The target was a bacterial RNA-binding protein.

Target sequence: MENKVTFKINGEHIELLALLKALGIAQTGGHAKMIVDSEEVTRNGITEHRRRAKCIKGDLICVGDQKIQLK

Starting binder sequence: SSQEEENERSREDLIEVIGDLRKLLREVRVTNSRRKLRRIRNFVNYAERYAEVYIRRYGRRLHGRLLRRFIRLVRIVKRIVERKLRQ

Folding the sequences together gives this model.
Amino acid sequence: MENKVTFKINGEHIELLALLKALGIAQTGGHAKMIVDSEEVTRNGITEHRRRAKCIKGDLICVGDQKIQLK
Amino acid sequence: SSQEEENERSREDLIEVIGDLRKLLREVRVTNSRRKLRRIRNFVNYAERYAEVYIRRYGRRLHGRLLRRFIRLVRIVKRIVERKLRQ
């Protein structure tokens, strides 16, 4: 089962924590930090450890079973 | 040093997520909303994974009192949320 959404970036990038909150995957900043630090996030297939990673158009972000295509 | 800065950040992170758990504990005791209960269960699932990664990275002794408090809170919230979702 694939759960994929598209997220349109309103600029050159979106920081990973802001993306998680904007999608409602994280409810608070602490929640978002905990998700990233739990090693449950990949960016283009590679675990993303950086909370403030600058995610750009074309990135595929995966959080658990959720796939987010940035555009 | 970079390691000392990382260790202090990890302490601050534990304090922050303990605060989040205390708020969720109050919420989970009073809510019967299945949507809110599922949100809390999702938080708890990440919290359990976070504790596993924390222990692998820092061991159990770095900020051990805070870590034990975090784990205890996760267990309490998990028990309540799972009980209510079975209803």
């Amino acid at each position: 089962m694939e759960n994929k959404v598209t997220f349109k970036i309103n600029g050159e990038h979106i920081e990973l924590l802001a993306l998680l909150k904007a999608l409602g995957i994280a409810q608070t900043g602490g929640h978002a930090k905990m998700i990233v630090d739990s090693e449950e996030v990949t960016r283009n297939g590679i675990t993303e450890h950086r909370r403030r990673a600058k995610c750009i158009k074309g990135d595929l972000i995966c959080v658990g079973d959720q796939k987010i295509q940035l555009k | 040093s970079s390691q000392e800065e990382e260790n202090e950040r990890s302490r601050e992170d534990l304090i922050e997520v303990i605060g989040d758990l205390r708020k969720l504990l109050r919420e989970v005791r009073v809510t019967n909303s299945r949507r809110k209960l599922r949100r809390i269960r999702n938080f708890v699932n990440y919290a359990e994974r976070y504790a596993e990664v924390y222990i692998r990275r820092y061991g159990r002794r770095l900020h051990g009192r805070l870590l034990r408090r975090f784990i205890r809170l996760v267990r309490i919230v998990k028990r309540i949320v799972e009980r209510k979702l079975r209803q």

All structures and binding effects here were computed rather than measured, so experiments might show something different.

Design 1 mutated the binder from R to D at position 39, which was predicted to be neutral for binding. R39, in the binder's second helix, had rested against target Q27, while the shorter, acidic D39 made no lasting contact. That contact seemed to contribute little, and the starting design remained the best so far.

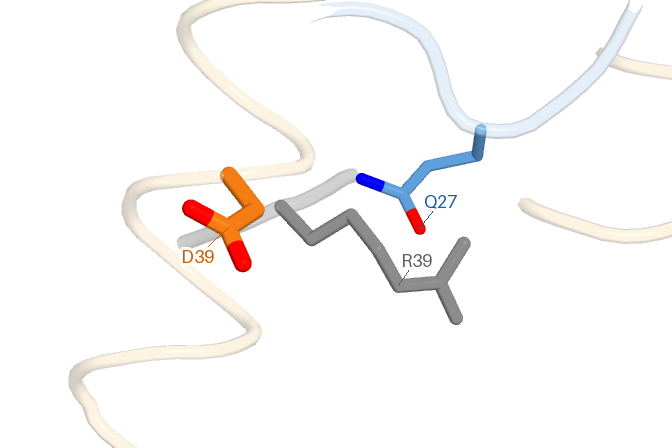
R to D at binder position 39 near target Q27, with the old side chain in gray, the new one in orange and the target in blue. The close-ups each come from a single predicted structure, whose polar contacts are dashed; only those that persist from model to model count as bonds in the text.

With R to K at position 57 in design 2, predicted binding was comparable. Neither basic side chain made steady contact with the target from this spot in the second helix. Elsewhere, binder D20 settled against target T28, without an evident benefit. The mutation was not kept.

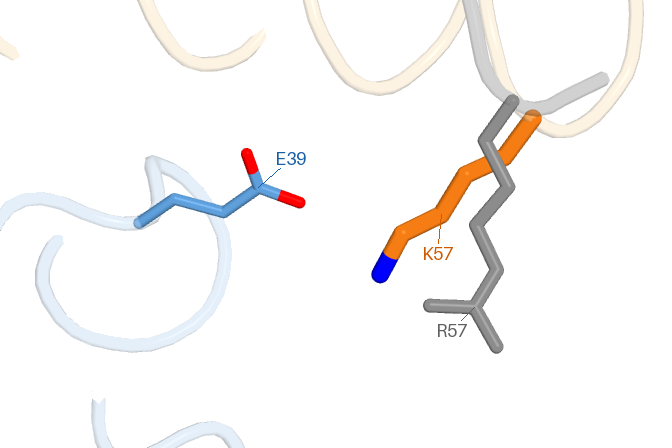
R to K at binder position 57, with target E39.

Design 3 combined E to R at position 16, V to G at position 17 and R to K at position 39. The predicted result was a large loss, and the complex could not be modelled with confidence. In the binder's first helix, E16 had hydrogen-bonded to the backbone of target G30 and formed a salt bridge with target K33, while V17 lay against target G30 and M34. Arginine would bring a positive charge toward that lysine, and glycine would remove a hydrophobic contact and could weaken the helix. No one mutation could be blamed, and none was kept.

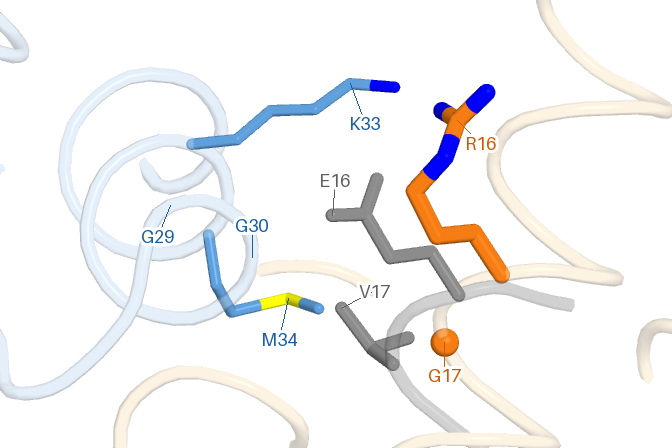
E to R at binder position 16 and V to G at position 17, with target G29, G30, K33 and M34.

The complex formed by design 4, bearing R to E at position 22, was predicted to be about as tight as that of the best design so far. This first-helix position had no steady target contact before or after, which probably explained why a charge reversal was tolerated. The starting design stayed in place.

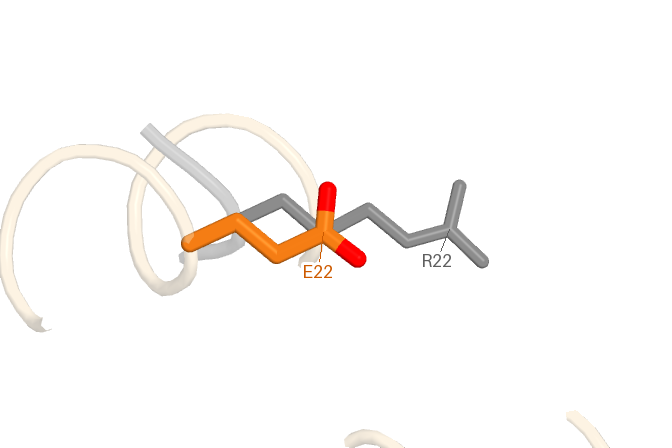
R to E at binder position 22, with no target residue near enough to be drawn.

Design 5 carried R to W at position 9, E to Q at position 16 and V to N at position 53. Its computed outcome was strongly negative for binding, with no reliable placement on the target. Binder R9 had sat near the like charge of target R51, but any relief from removing it was not apparent. Glutamine could not preserve the salt bridge from binder E16 to target K33, and asparagine put a polar group where binder V53 had packed against target S38 and E39. Either could have contributed, and the set was dropped.

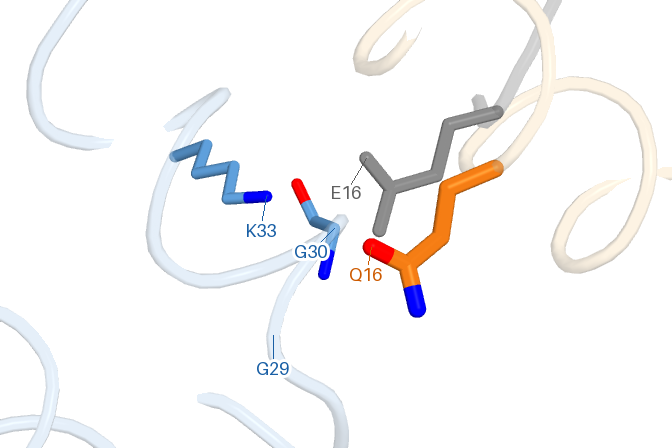
E to Q at binder position 16, with target G29, G30 and K33.

In design 6, D to Y at position 13, E to D at position 16 and Y to N at position 50 were together predicted to be highly detrimental. The binding arrangement became uncertain. Tyrosine removed the charge that had paired binder D13 with target R51. Aspartate kept the charge at position 16 but may have been too short to reach both target G30 and K33. Asparagine lacked the broad ring that binder Y50 had laid against target M34 and D37. These effects could not be separated, and the mutations were discarded.

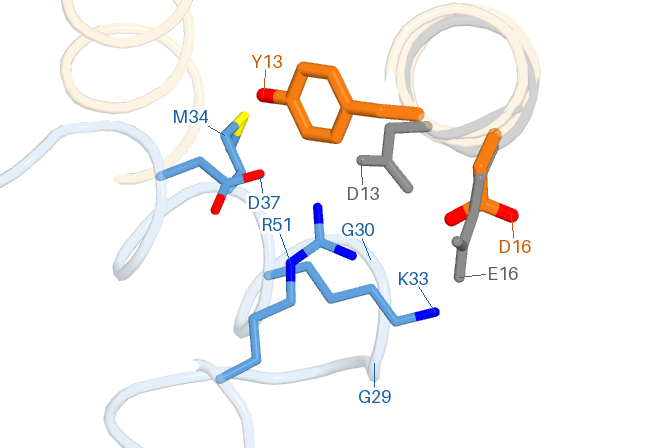
E to D at binder position 16 and D to Y at position 13, overlaid on the earlier design's pose, with target G29, G30, K33, M34, D37 and R51.

When design 7 introduced V to T at position 30, Y to A at position 46 and K to H at position 78, predicted binding was far better. Binder positions 30 and 78 made no steady target contact in either form. In the second helix, Y46 had packed against target I35 and E40, whereas A46 only grazed target H31, M34, I35 and S38. Binder F70, in the third helix, now reached target M34, and binder D20 lay against target T28. Removing the bulky ring may have let the binder sit more snugly, although no mutation was tested alone. All three were carried forward, and this became the best design so far.

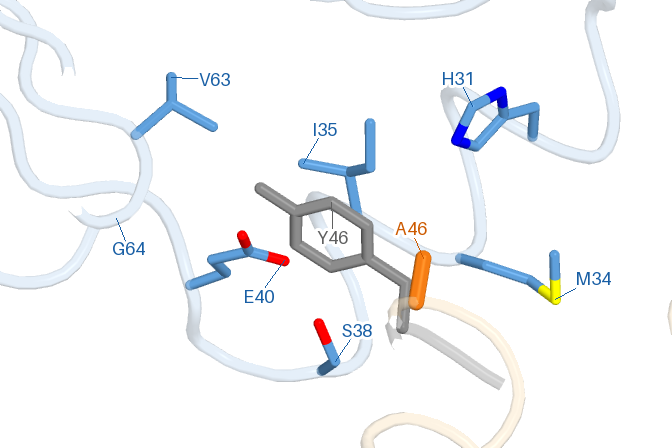
Y to A at binder position 46, with target H31, M34, I35, S38, E40, V63 and G64.

Design 8 added E to V at position 16, R to G at position 39 and F to L at position 43. The prediction was a large loss, without a dependable model of the complex. Valine could not make the polar interactions of binder E16. Glycine removed the side chain of binder R39, which in design 7 both packed against and hydrogen-bonded to target Q27. Leucine replaced the flat ring that binder F43 had presented to target H31 and M34. Any of these might have mattered, and none was retained.

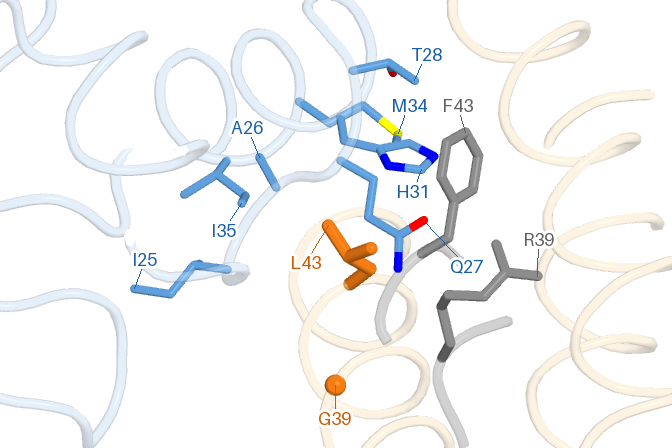
F to L at binder position 43 and R to G at position 39, with target I25, A26, Q27, T28, H31, M34 and I35.

Design 9, bearing only F to I at position 43, was predicted to form a much looser complex than the best design so far. No convincing bound arrangement emerged. Isoleucine is hydrophobic too, but it is shorter and branches near the backbone, so it probably could not cover both target H31 and M34 as the ring had. F43 was kept.

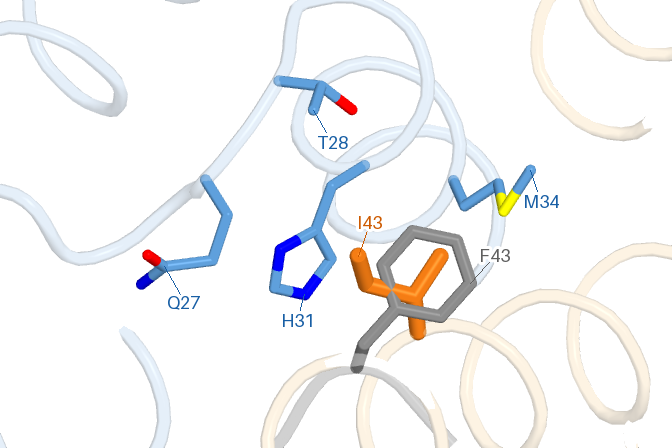
F to I at binder position 43, with target Q27, T28, H31 and M34.

For design 10, D to W at position 13 was computed to be strongly negative for binding, and the binder's position on the target was left unresolved. Binder D13 had formed a salt bridge with target R51 while lying near the like charge of target D37. Tryptophan removed both the attraction and the repulsion and added considerable bulk. The lost salt bridge, crowding in this charged patch, or both could have been responsible. D13 stayed.

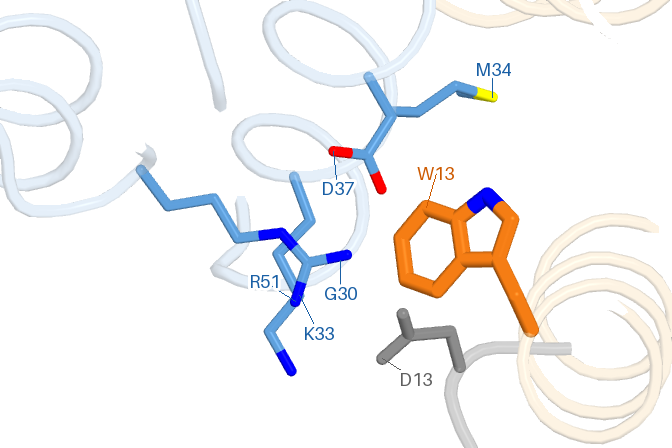
D to W at binder position 13, with target G30, K33, M34, D37 and R51.

In design 11, A to L at position 46 was predicted to be highly detrimental. Leucine packed against target M34 and I35, which alanine had only brushed, but binder R39 stopped packing against target Q27 and binder F70 lost target M34. The larger side chain may have propped the two proteins apart, gaining local contact at the expense of the wider fit. It was not adopted.

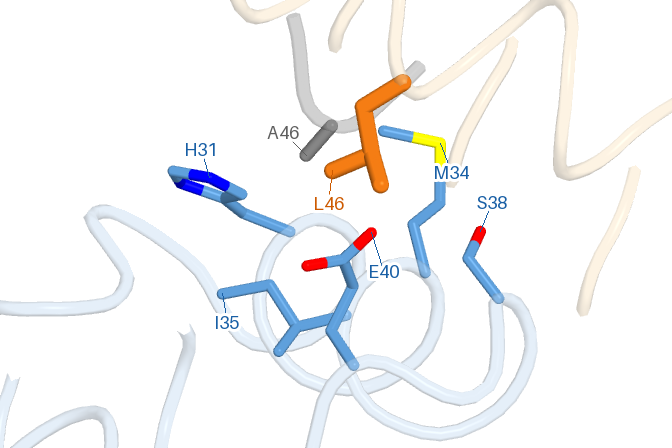
A to L at binder position 46, with target H31, M34, I35, S38 and E40.

With R to A at position 39, A to R at position 47 and V to A at position 53 in design 12, expected binding was far poorer. The model offered no trustworthy complex. Binder A47 had sat directly against target M34, where a long, charged arginine would plausibly be hard to accommodate. The two new alanines also shortened side chains that had touched target Q27, S38 and E39. The cause was not isolated, and design 7 remained the best so far.

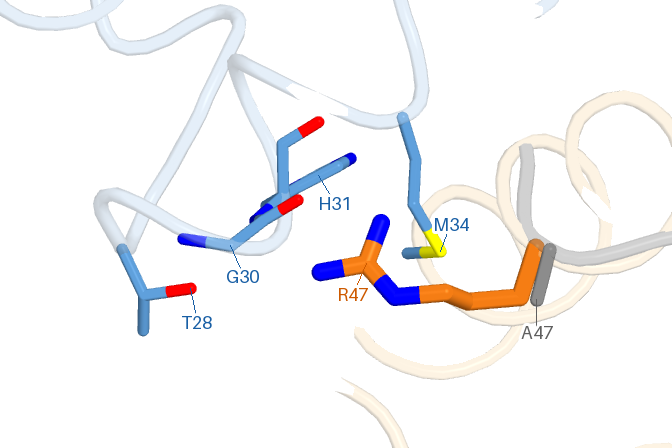
A to R at binder position 47, overlaid on the earlier design's pose, with target T28, G30, H31 and M34.

Design 13 changed V to N at position 17, for a large predicted loss. Asparagine still touched target M34 but no longer met target G30. Binder E16 also lost its packing and backbone hydrogen bond at G30, and binder D20 lost its hydrogen bond to target T28. New contacts did not compensate: binder E16 packed against target K33, binder F43 reached target G30, and binder R57 formed a salt bridge with target E39. The polar amide seemed to unseat the first helix from a patch suited to a compact hydrophobic group, and V17 was retained.

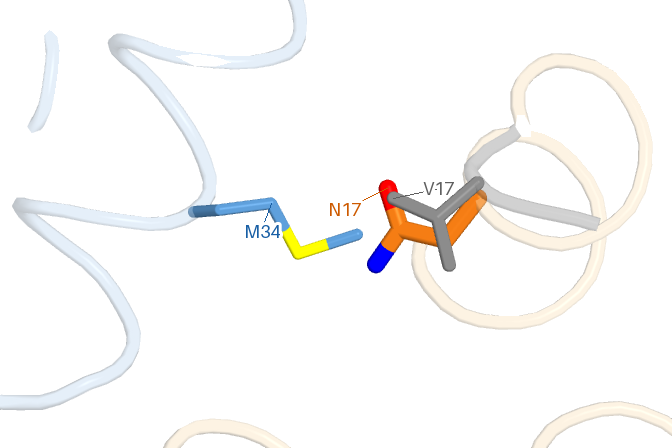
V to N at binder position 17, with the old binder overlaid on the new pose and target M34 drawn.

Design 14 bore D to A at position 20, R to Y at position 39 and F to I at position 43, and its complex was predicted to be about as tight as that of the best design so far. Binder A20 touched target G30 in place of the aspartate's contacts with T28, and binder I43 kept target H31 but not M34. Binder Y39 packed against target A26, Q27 and H31, hydrogen-bonding to H31 and the Q27 backbone.

The charge pairs shifted as well. Binder D13 traded target R51 for K33, binder E16 gained a salt bridge with R51 but lost its hydrogen bond to target G30, and binder R9 moved away from R51. Since isoleucine alone at position 43 had fared so poorly, one or both of the other mutations apparently compensated, perhaps through the tyrosine's added contacts. With no net gain, the set was not carried forward.

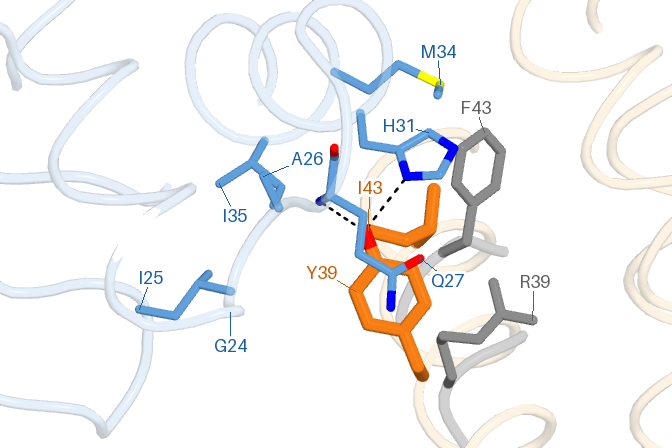
R to Y at binder position 39 and F to I at position 43, with target G24, I25, A26, Q27, H31, M34 and I35.

Design 15 brought together D to W at position 13, D to S at position 20 and R to N at position 49. The computed effect on binding was strongly negative, and no bound arrangement could be assigned with confidence. Tryptophan at position 13 had done similar damage alone and may have been sufficient here. That left the effects of altering binder D20, which had hydrogen-bonded to target T28, and binder R49, which had rested against target E40, unknown. All three mutations were dropped.

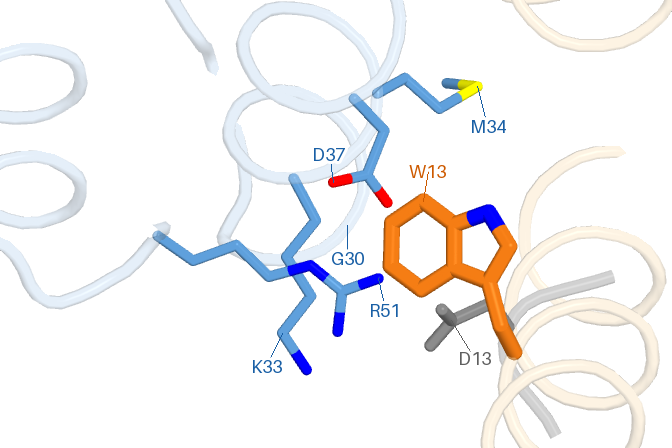
D to W at binder position 13, with target G30, K33, M34, D37 and R51.

In design 16, V to L at position 17 was predicted to be highly detrimental. Leucine touched target G30 and M34 just as valine had, but binder F70 lost its contact with M34. The contacts only partly explained so large an effect. Glycine has no side chain, so the binder could approach closely at target G30, and even a little extra length may have disturbed that fit. Together with the asparagine result, this suggested that both shape and hydrophobicity mattered, and V17 stayed.

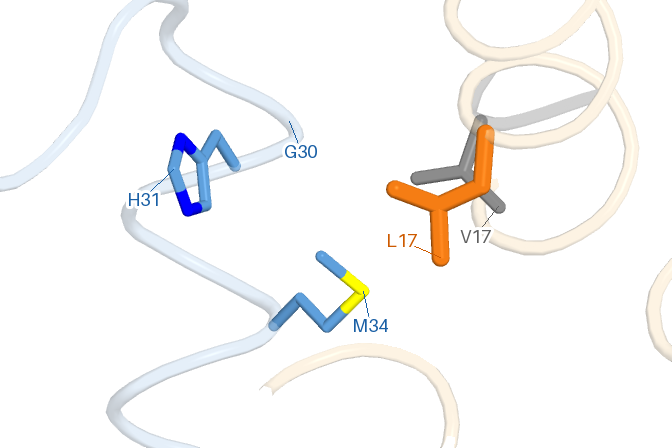
V to L at binder position 17, with target G30, H31 and M34.

With A to T at position 46 in design 17, predicted binding was better. Threonine turned the alanine's glancing contacts with target H31, M34 and I35 into steady packing, and it also packed against and hydrogen-bonded to target E40. It was apparently compact enough to avoid the crowding inferred for tyrosine and leucine, while its methyl and hydroxyl groups suited a site with both hydrophobic and acidic neighbors. The mutation was kept.

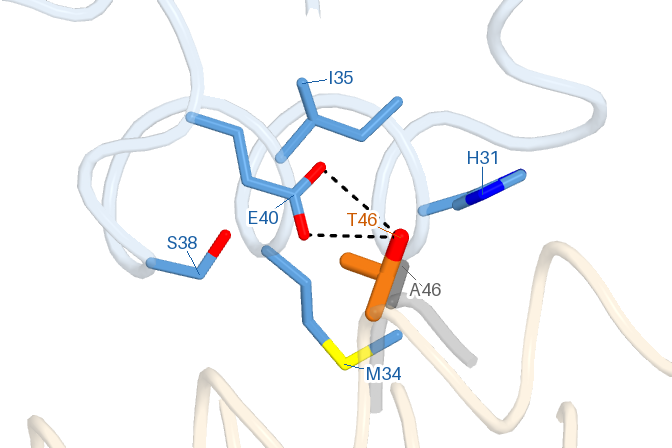
A to T at binder position 46, with target H31, M34, I35, S38 and E40.

Design 17 was the best overall, with a confidently modelled interface and far better predicted binding than the start. It differed from the starting binder by V to T at position 30, Y to T at position 46 and K to H at position 78.

Final binder sequence: SSQEEENERSREDLIEVIGDLRKLLREVRTTNSRRKLRRIRNFVNTAERYAEVYIRRYGRRLHGRLLRRFIRLVRIVHRIVERKLRQ

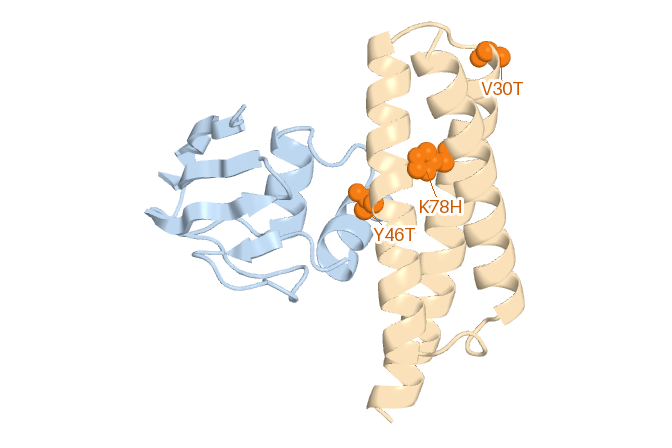
The whole final complex, with the target in pale blue, the binder in pale orange and the side chains that differ from the start as orange spheres.

The predictions favored a close fit around the target helix running from G29 to S38, centered on M34, which was touched by binder V17, F43, T46, A47, Y50 and F70. The clearest preferences were for a compact hydrophobic valine at binder position 17, a small side chain at position 46, with threonine the best tried, and an aromatic ring at position 43 unless other mutations compensated.

Around that core, the favored designs kept acidic residues at binder positions 13 and 16 to pair with target R51 and K33. Binder D20 hydrogen-bonded to target T28, and binder R49, V53 and R56 met the target's S38 to E40 stretch. The evidence for keeping E16, A47, R49, Y50 and V53 was weaker, since they were only changed in combinations. Binder positions 22 and 57 tolerated the changes tried, as did position 39 in the starting design.

The predictions argued against tryptophan at binder position 13, a longer or polar side chain at position 17, isoleucine on its own at position 43, and bulk at position 46. Added local contact was favored only when it left the rest of the binder seated against the target.